# Designing a minibinder for a DUF306 domain-containing protein

An arginine sits on a loop of the target, a DUF306 domain-containing protein from Verrucomicrobiota, offering a positive charge, a long side chain and a backbone that can form hydrogen bonds. Its prospective partner is a 63-residue helical minibinder. All structures and outcomes here are computed predictions, untested by experiment.

Target sequence: MKTLLPLLTCAALALSLTACQTTMPARQFAEPASGWQTKTGQLAYTDGRMSLIGEVLVRYSKGGDFELTFTKAGGITLLSIRQDANFAQAEGPLARGRWSGTTAEAPARLKGWFQLRDKIVNGRRMTSIRHDAGEQSFTLRF

Starting binder: DDLSEAEAFFSRRFLARLRRFIRRRYGGVSPRRIRRVLREFLGLDPRFDRRFFEYAIERLLRQ

The two are predicted to dock like this:
Amino acid sequence: MKTLLPLLTCAALALSLTACQTTMPARQFAEPASGWQTKTGQLAYTDGRMSLIGEVLVRYSKGGDFELTFTKAGGITLLSIRQDANFAQAEGPLARGRWSGTTAEAPARLKGWFQLRDKIVNGRRMTSIRHDAGEQSFTLRF
Amino acid sequence: DDLSEAEAFFSRRFLARLRRFIRRRYGGVSPRRIRRVLREFLGLDPRFDRRFFEYAIERLLRQ
Repeated sequence: MKTLLPLLTCAALALSLTACQTTMPARQFAEPASGWQTKTGQLAYTDGRMSLIGEVLVRYSKGGDFELTFTKAGGITLLSIRQDANFAQAEGPLARGRWSGTTAEAPARLKGWFQLRDKIVNGRRMTSIRHDAGEQSFTLRF
Repeated sequence: DDLSEAEAFFSRRFLARLRRFIRRRYGGVSPRRIRRVLREFLGLDPRFDRRFFEYAIERLLRQ
């Protein structure tokens, strides 16, 4: 009877670990192709902790593929984003490492950043974009 | 917690780039120069981000 009890416990733990593991999407993004647009500009970012002004490089397709890189003077990247309609990846100090998943699952510190995609792609003729997400505020100028 | 946040923000790669930037801009790394970069470059405030400053100084002075 001792053998049966440990097996049930291990099975429960395994199911819990499997469930946690299956919430993380495994996704490879499309490589950039002809027709992608490139925009460079400045971003003023604020939240409850930081106030940053830097350069932004954006690449995107009409289909919704999106890349954003936020860089300070001296070529120091603070955030790199890759996303499409449903999935996103972010890396850098502003992401507190590397994160990937669906945009719906994004941590609070990244939600405002991922929301820039729709604003930029849908507003491709706009030279100035303002966006607020909770405490996060973004002012983009292309 | 604040230390955990500082460790996540100041990755090994980011610290290496900051160290190189400080050396290039100021000729060397010192606590005063580190604090200046954190305030002026990253917009951090030593009164509210004490753990970030403490961690970055410790890591950037340790070669």

That arginine is the target's Arg49. The site also includes hydrophobic Met50, Ile76, Leu78 and Pro93, and positively charged Lys72, Arg96 and Arg109. Each variant edits the parent sequence, the best binder so far, and is compared with it.

1. Problem: Would the binder be predicted to bind better or worse after Phe9Val/Leu18Trp? Solution: Much worse. In the parent sequence, Phe9 on helix 1 rests against the target's Met50, Pro93 and Arg96, while Leu18 on helix 2 only grazes Ile76. The variant cannot be placed reliably; the lost ring, the added bulk or both may be responsible.

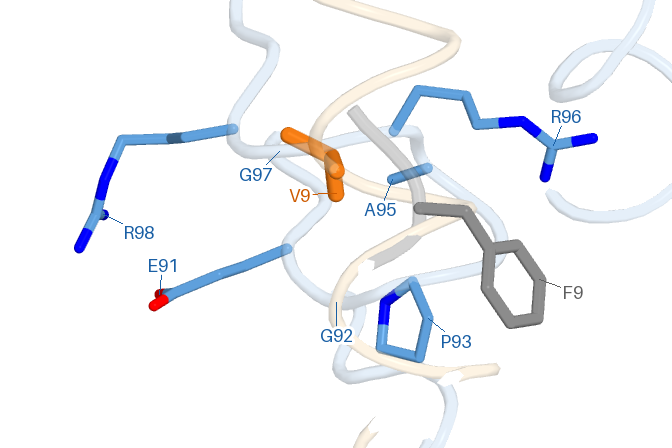
Phe9Val overlaid on the parent pose near target Pro93 and Arg96, with the old side chain gray, the new orange and target residues blue. These views use one predicted model apiece and draw its polar contacts as dashes; the description keeps to bonds found in a majority of the models.

2. Problem: Is Leu42Phe/Phe52Val likely to harm binding? Solution: Yes, severe harm is predicted. The binder's Leu42 on helix 3 meets target Leu78, and its Phe52 on helix 4 lies against target Arg49. Enlarging one while shrinking the other leaves no dependable binding arrangement, and their effects cannot be separated.

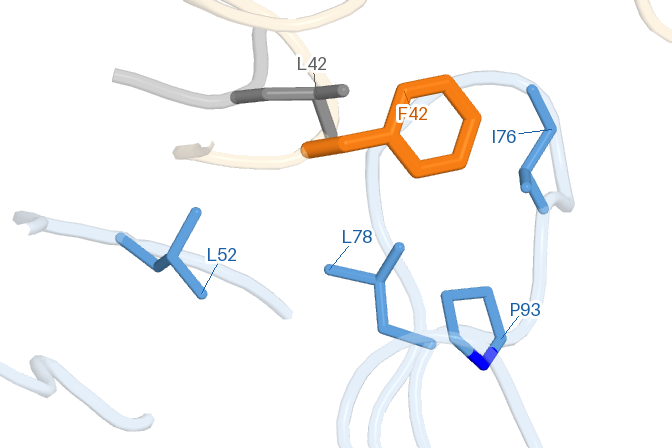
Leu42Phe beside target Leu52, Ile76, Leu78 and Pro93.

3. Problem: True or false: Ala8Tyr weakens predicted binding. Solution: True, and greatly. The binder's Ala8 on helix 1 sits against target Arg96. With tyrosine the binder's placement becomes uncertain, suggesting that a space suited to a methyl group cannot take a ring.

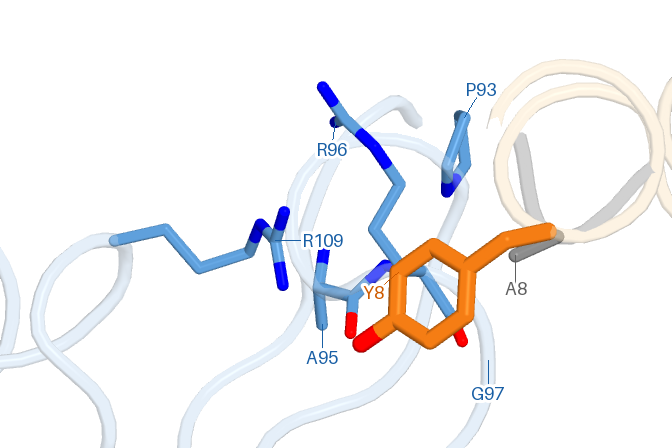
Ala8Tyr overlaid on the parent pose near target Arg96 and Arg109.

4. Problem: Would binding be better or worse after Phe52Leu? Solution: Worse, by prediction. Leucine keeps the position hydrophobic, yet no trustworthy complex emerges. A flat aromatic face probably suits the target's Arg49 better than a branched side chain does.

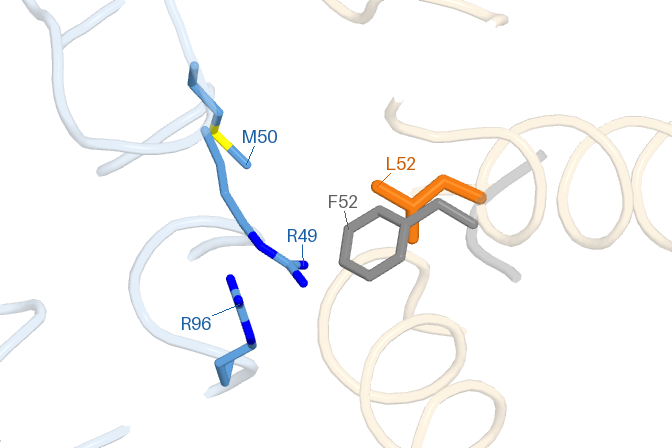
Phe52Leu with target Arg49, Met50 and Arg96.

5. Problem: Is Phe21Trp likely to be harmful? Solution: No, it is predicted to help. On helix 2, the binder's Phe21 touches target Gly74 and Ile76. Tryptophan keeps only the Ile76 contact, but binder Phe41 now reaches target Ala73, so the larger ring may improve the neighbouring fit. This variant becomes the parent sequence.

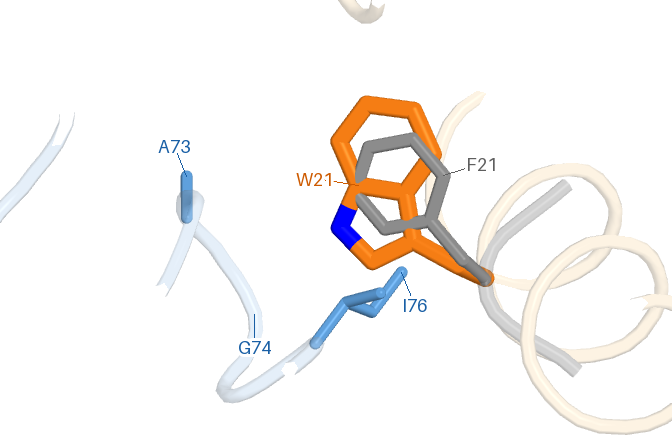
Phe21Trp beside target Ala73, Gly74 and Ile76.

6. Problem: True or false: Ala8Tyr/Arg17Val is expected to make a weaker binder. Solution: True, much weaker. Tyrosine again replaces the alanine beside target Arg96, and valine cannot supply the hydrogen bond from Arg17, on binder helix 2, to the target's Gly75 backbone. The complex is unresolved; given variant 3, tyrosine alone could account for that.

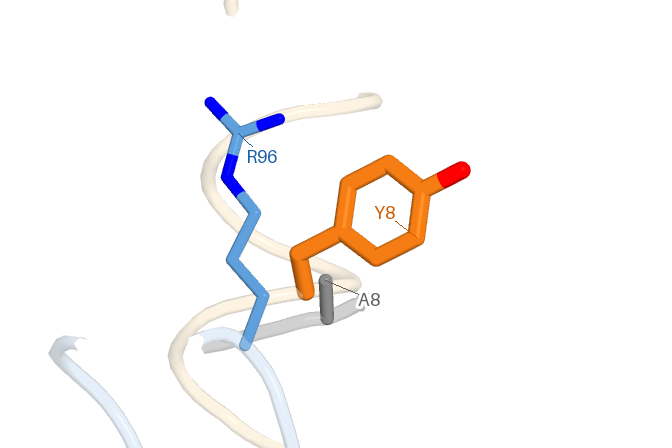
Ala8Tyr next to target Arg96.

7. Problem: Would the binder fare better or worse after Phe9Glu/Phe52Pro? Solution: Far worse, according to the prediction. Both rings disappear, and no reliable pose remains. Plausibly, glutamate is a poor partner for target Met50 and Pro93, while proline disturbs helix 4 where it meets target Arg49.

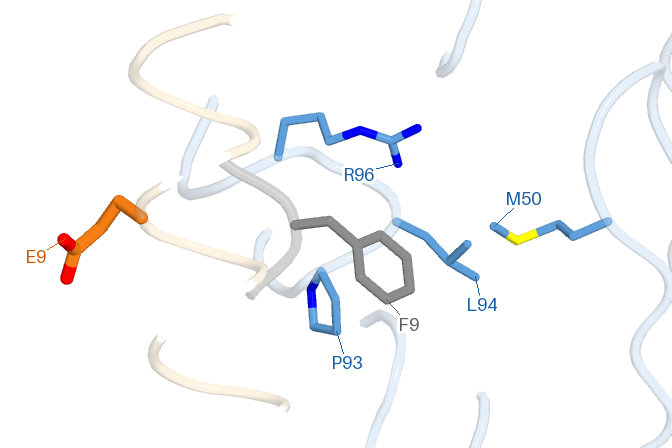
Phe9Glu overlaid on the parent pose near target Met50, Pro93 and Arg96.

8. Problem: Is Phe14Leu likely to hurt binding? Solution: Yes, the predicted loss is large. From helix 2, the binder's Phe14 spans target Ile76, Leu78 and Pro93. Leucine reaches only Pro93, and binder Trp21 also loses Ile76. The ring's reach seems to hold this hydrophobic cluster together.

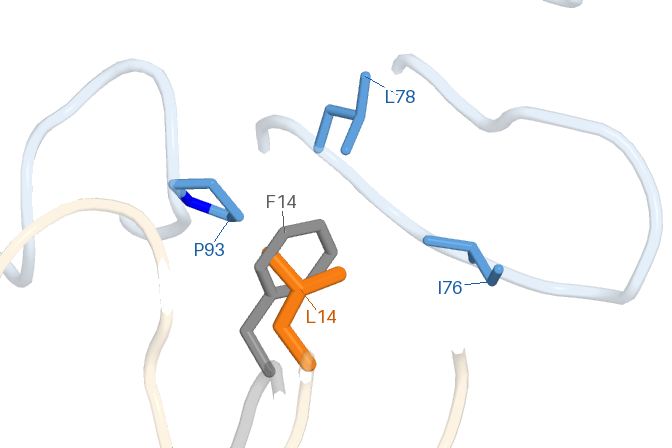
Phe14Leu among target Ile76, Leu78 and Pro93.

9. Problem: True or false: Leu42Ala lowers predicted affinity. Solution: True, sharply. Alanine is probably too short to replace leucine against target Leu78, although the variant's pose is too uncertain to confirm a gap.

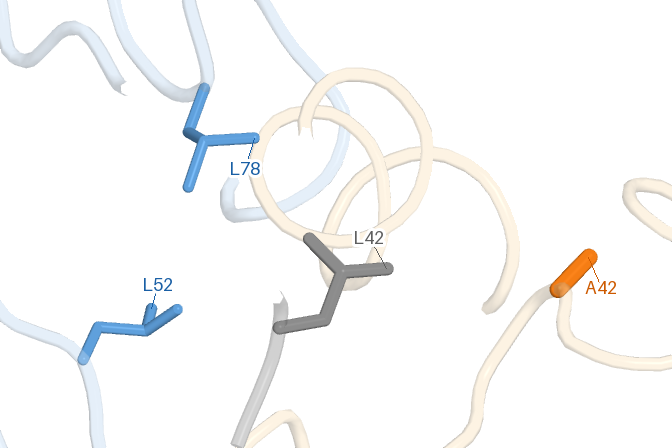
Leu42Ala overlaid on the parent pose near target Leu52 and Leu78.

10. Problem: Would the binder bind better or worse after Trp21Leu/Gly43Ser? Solution: Worse, as modelled. Leucine still touches target Ile76. Serine, replacing a loop glycine that only skims the target, contacts target Ser51 and hydrogen-bonds to its backbone. However, binder Phe41 loses its backbone hydrogen bond to target Lys72, and binder Leu44 leaves target Met50. Those losses may outweigh the gain.

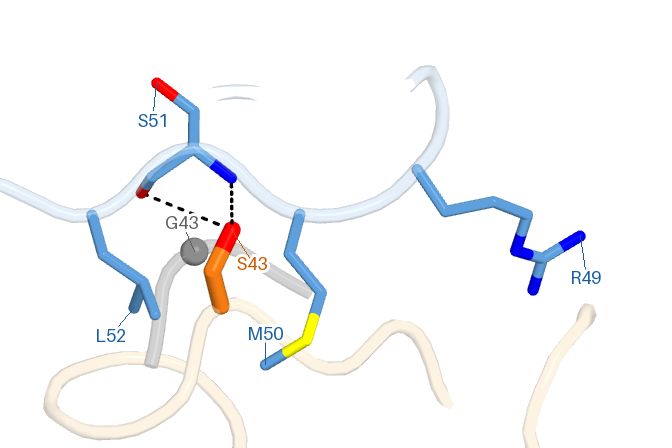
Gly43Ser beside target Arg49, Met50, Ser51 and Leu52.

11. Problem: Is Trp21Leu alone likely to be harmful? Solution: Yes, predicted binding weakens. The contact with target Ile76 survives, but binder Phe41 loses the Ala73 contact that arrives with tryptophan. This supports an indirect role for the large ring, and shows that the previous setback need not come from serine.

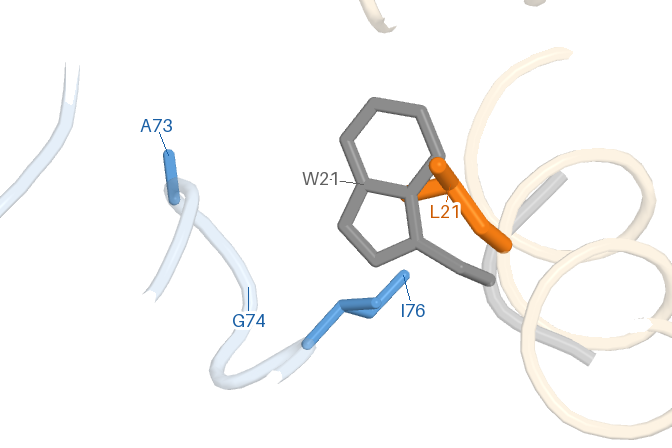
Trp21Leu beside target Ala73, Gly74 and Ile76.

12. Problem: True or false: Leu18Ile/Phe41Leu weakens modelled binding. Solution: True. On helix 3, the binder's Leu41 still meets target Lys72 and Ile76, but lacks phenylalanine's Ala73 contact and backbone hydrogen bond to Lys72. Binder Leu42 slips off target Leu78, and Ile18 makes no lasting contact with the target. Helix 3 may sit less well, though neither edit is tested alone.

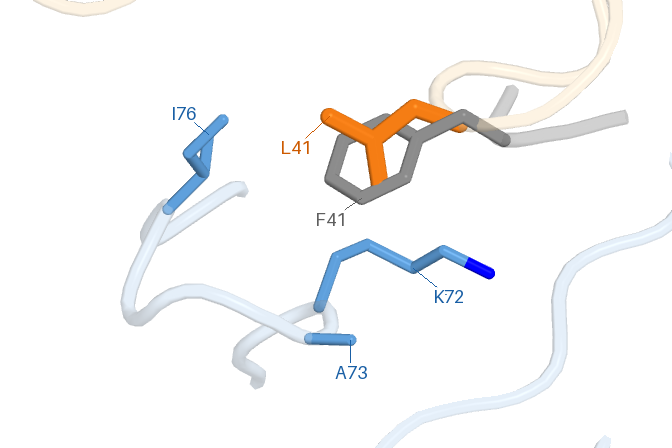
Phe41Leu with target Lys72, Ala73 and Ile76.

13. Problem: Would the binder bind better or worse after Leu18Ile/Leu42Asn? Solution: Much worse is the prediction. Polar asparagine replaces a hydrophobic partner of target Leu78, and the binder finds no convincing position. That echoes Leu42Ala, although Leu18Ile may contribute.

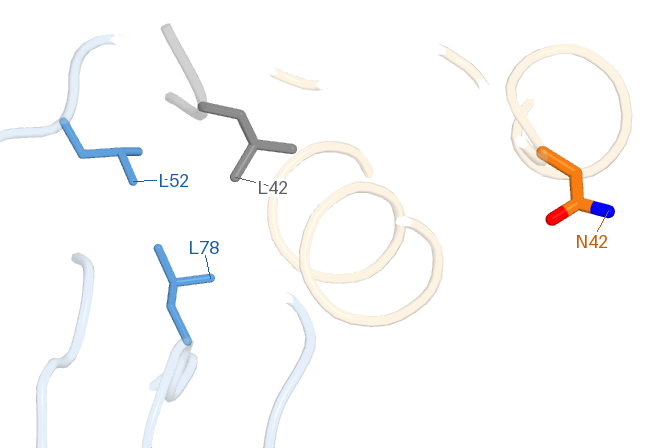
Leu42Asn overlaid on the parent pose near target Leu52 and Leu78.

14. Problem: Is Phe9Met/Leu44Phe likely to damage binding? Solution: Yes, heavy damage is expected. Methionine keeps target Pro93 but gives up Met50 and Arg96, while the binder's loop residue Phe44 touches Met50 as leucine does. Binder Glu5 also loses its salt bridge to target Arg109. This suggests a loosened helix 1, without proving which edit causes it.

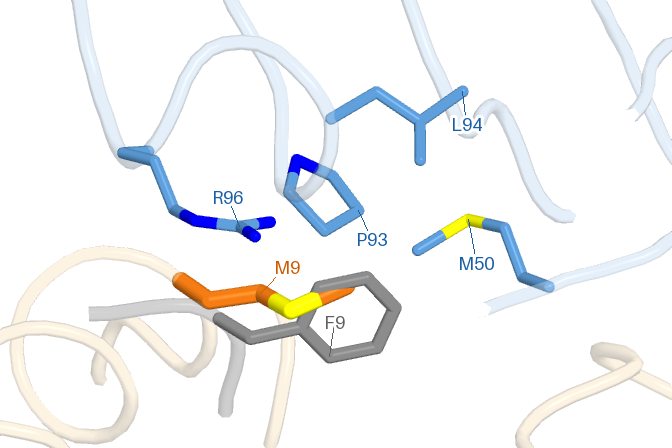
Phe9Met among target Met50, Pro93, Leu94 and Arg96.

15. Problem: True or false: Asp49Ser is predicted to make a weaker binder. Solution: False, the prediction is a stronger one. The binder's loop residue Asp49 forms a salt bridge with the target's Arg49; serine instead hydrogen-bonds to that arginine's backbone. A small neutral hydroxyl may fit this loop better than a charge. The edit joins the parent sequence.

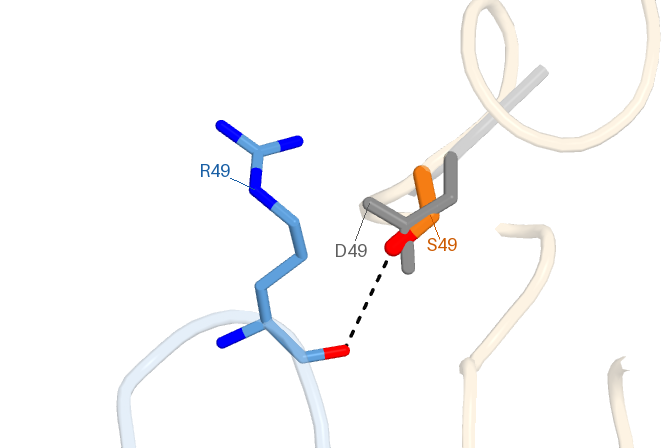
Asp49Ser next to target Arg49.

16. Problem: Would binding be better or worse after Asp2Glu/Phe48Lys? Solution: Better, by prediction. On binder helix 1, Glu2 preserves aspartate's salt bridge to target Arg49. In the binder's loop, Phe48 hardly meets the target, whereas Lys48 hydrogen-bonds to Arg49 through its own backbone. Binder Asp45 gains a backbone-to-backbone bond with that arginine, and binder Ser49 settles against it. The loop appears better seated, and both edits carry forward with shared credit.

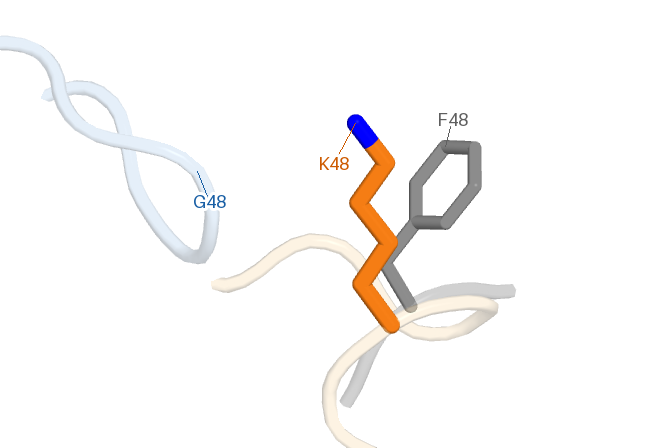
Phe48Lys near target Gly48.

17. Problem: Is Leu18Ile/Leu42Thr likely to be harmful? Solution: Yes, predicted binding falls steeply. Both positions touch the target only lightly before and after, so their own contacts explain little. Elsewhere, the backbone hydrogen bond to target Lys72 shifts from binder Phe41 to Glu40, and binder Glu2 and Asp45 lose their bonds to target Arg49, suggesting a wider displacement.

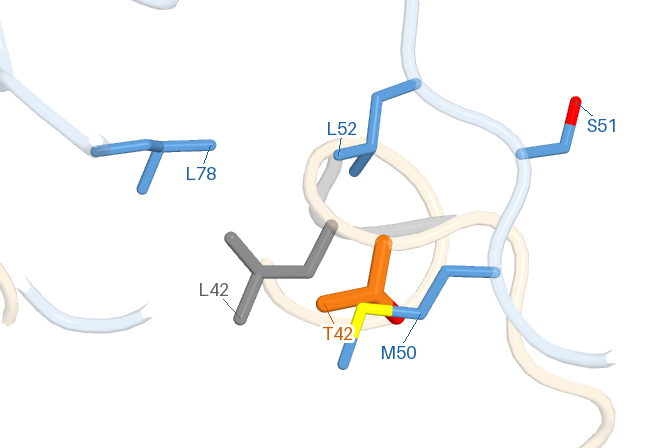
Leu42Thr beside target Met50, Ser51, Leu52 and Leu78.

18. Problem: True or false: Lys48Arg/Ser49Asp weakens predicted binding. Solution: True, by a wide margin. Aspartate restores a salt bridge to target Arg49, and the new arginine bonds to that residue's backbone. Binder Arg13 also pairs with target Glu91, and binder Trp21 bonds to the Gly74 backbone. Yet two backbone-to-backbone bonds vanish, from binder Gly43 to target Ser51 and from binder Asp45 to target Arg49. They may matter more than the additions.

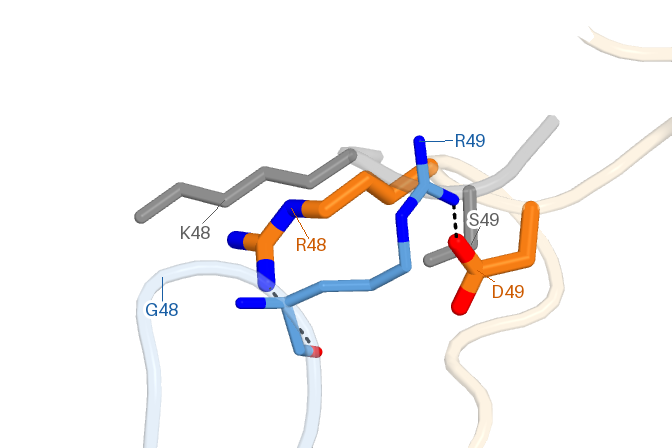
Lys48Arg/Ser49Asp with target Gly48 and Arg49.

The best design is variant 16, which carries Asp2Glu/Phe21Trp/Phe48Lys/Asp49Ser and is predicted to bind far better than the start.

Final binder: DELSEAEAFFSRRFLARLRRWIRRRYGGVSPRRIRRVLREFLGLDPRKSRRFFEYAIERLLRQ

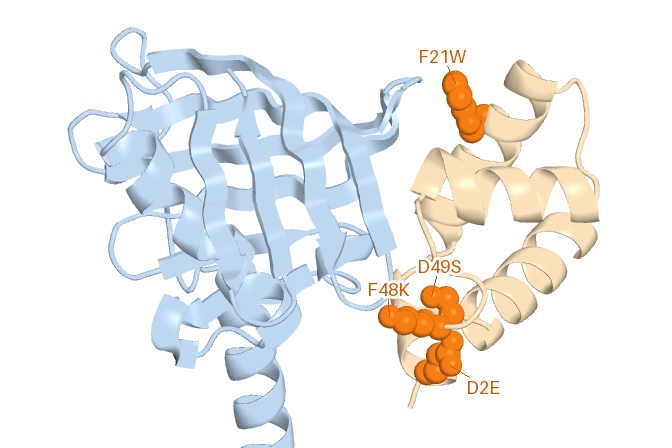
The final complex, with the target pale blue, the binder pale orange and side chains that differ from the start as orange spheres.

For this target, the predictions favor aromatic side chains at the main packing positions: binder Phe9 against target Met50, Pro93, Leu94 and Arg96; Phe14 across Ile76, Leu78 and Pro93; Trp21 and Phe41 around Ile76; and Phe52 against Arg49. They also favor small Ala8 and leucine at binder position 42, where every variant with a replacement does much worse.

Around this core, they favor acidic binder residues, with Glu2 facing target Arg49 and Glu5 facing Arg96 and Arg109. The preferred binder loop has Gly43, Leu44, Asp45, Lys48 and Ser49, and its backbone bonds to target Arg49 and Ser51. The changes to avoid, on these predictions, are swapping the core rings for aliphatic side chains, adding bulk at binder position 8, and gaining salt bridges at the expense of the loop's backbone hydrogen bonds.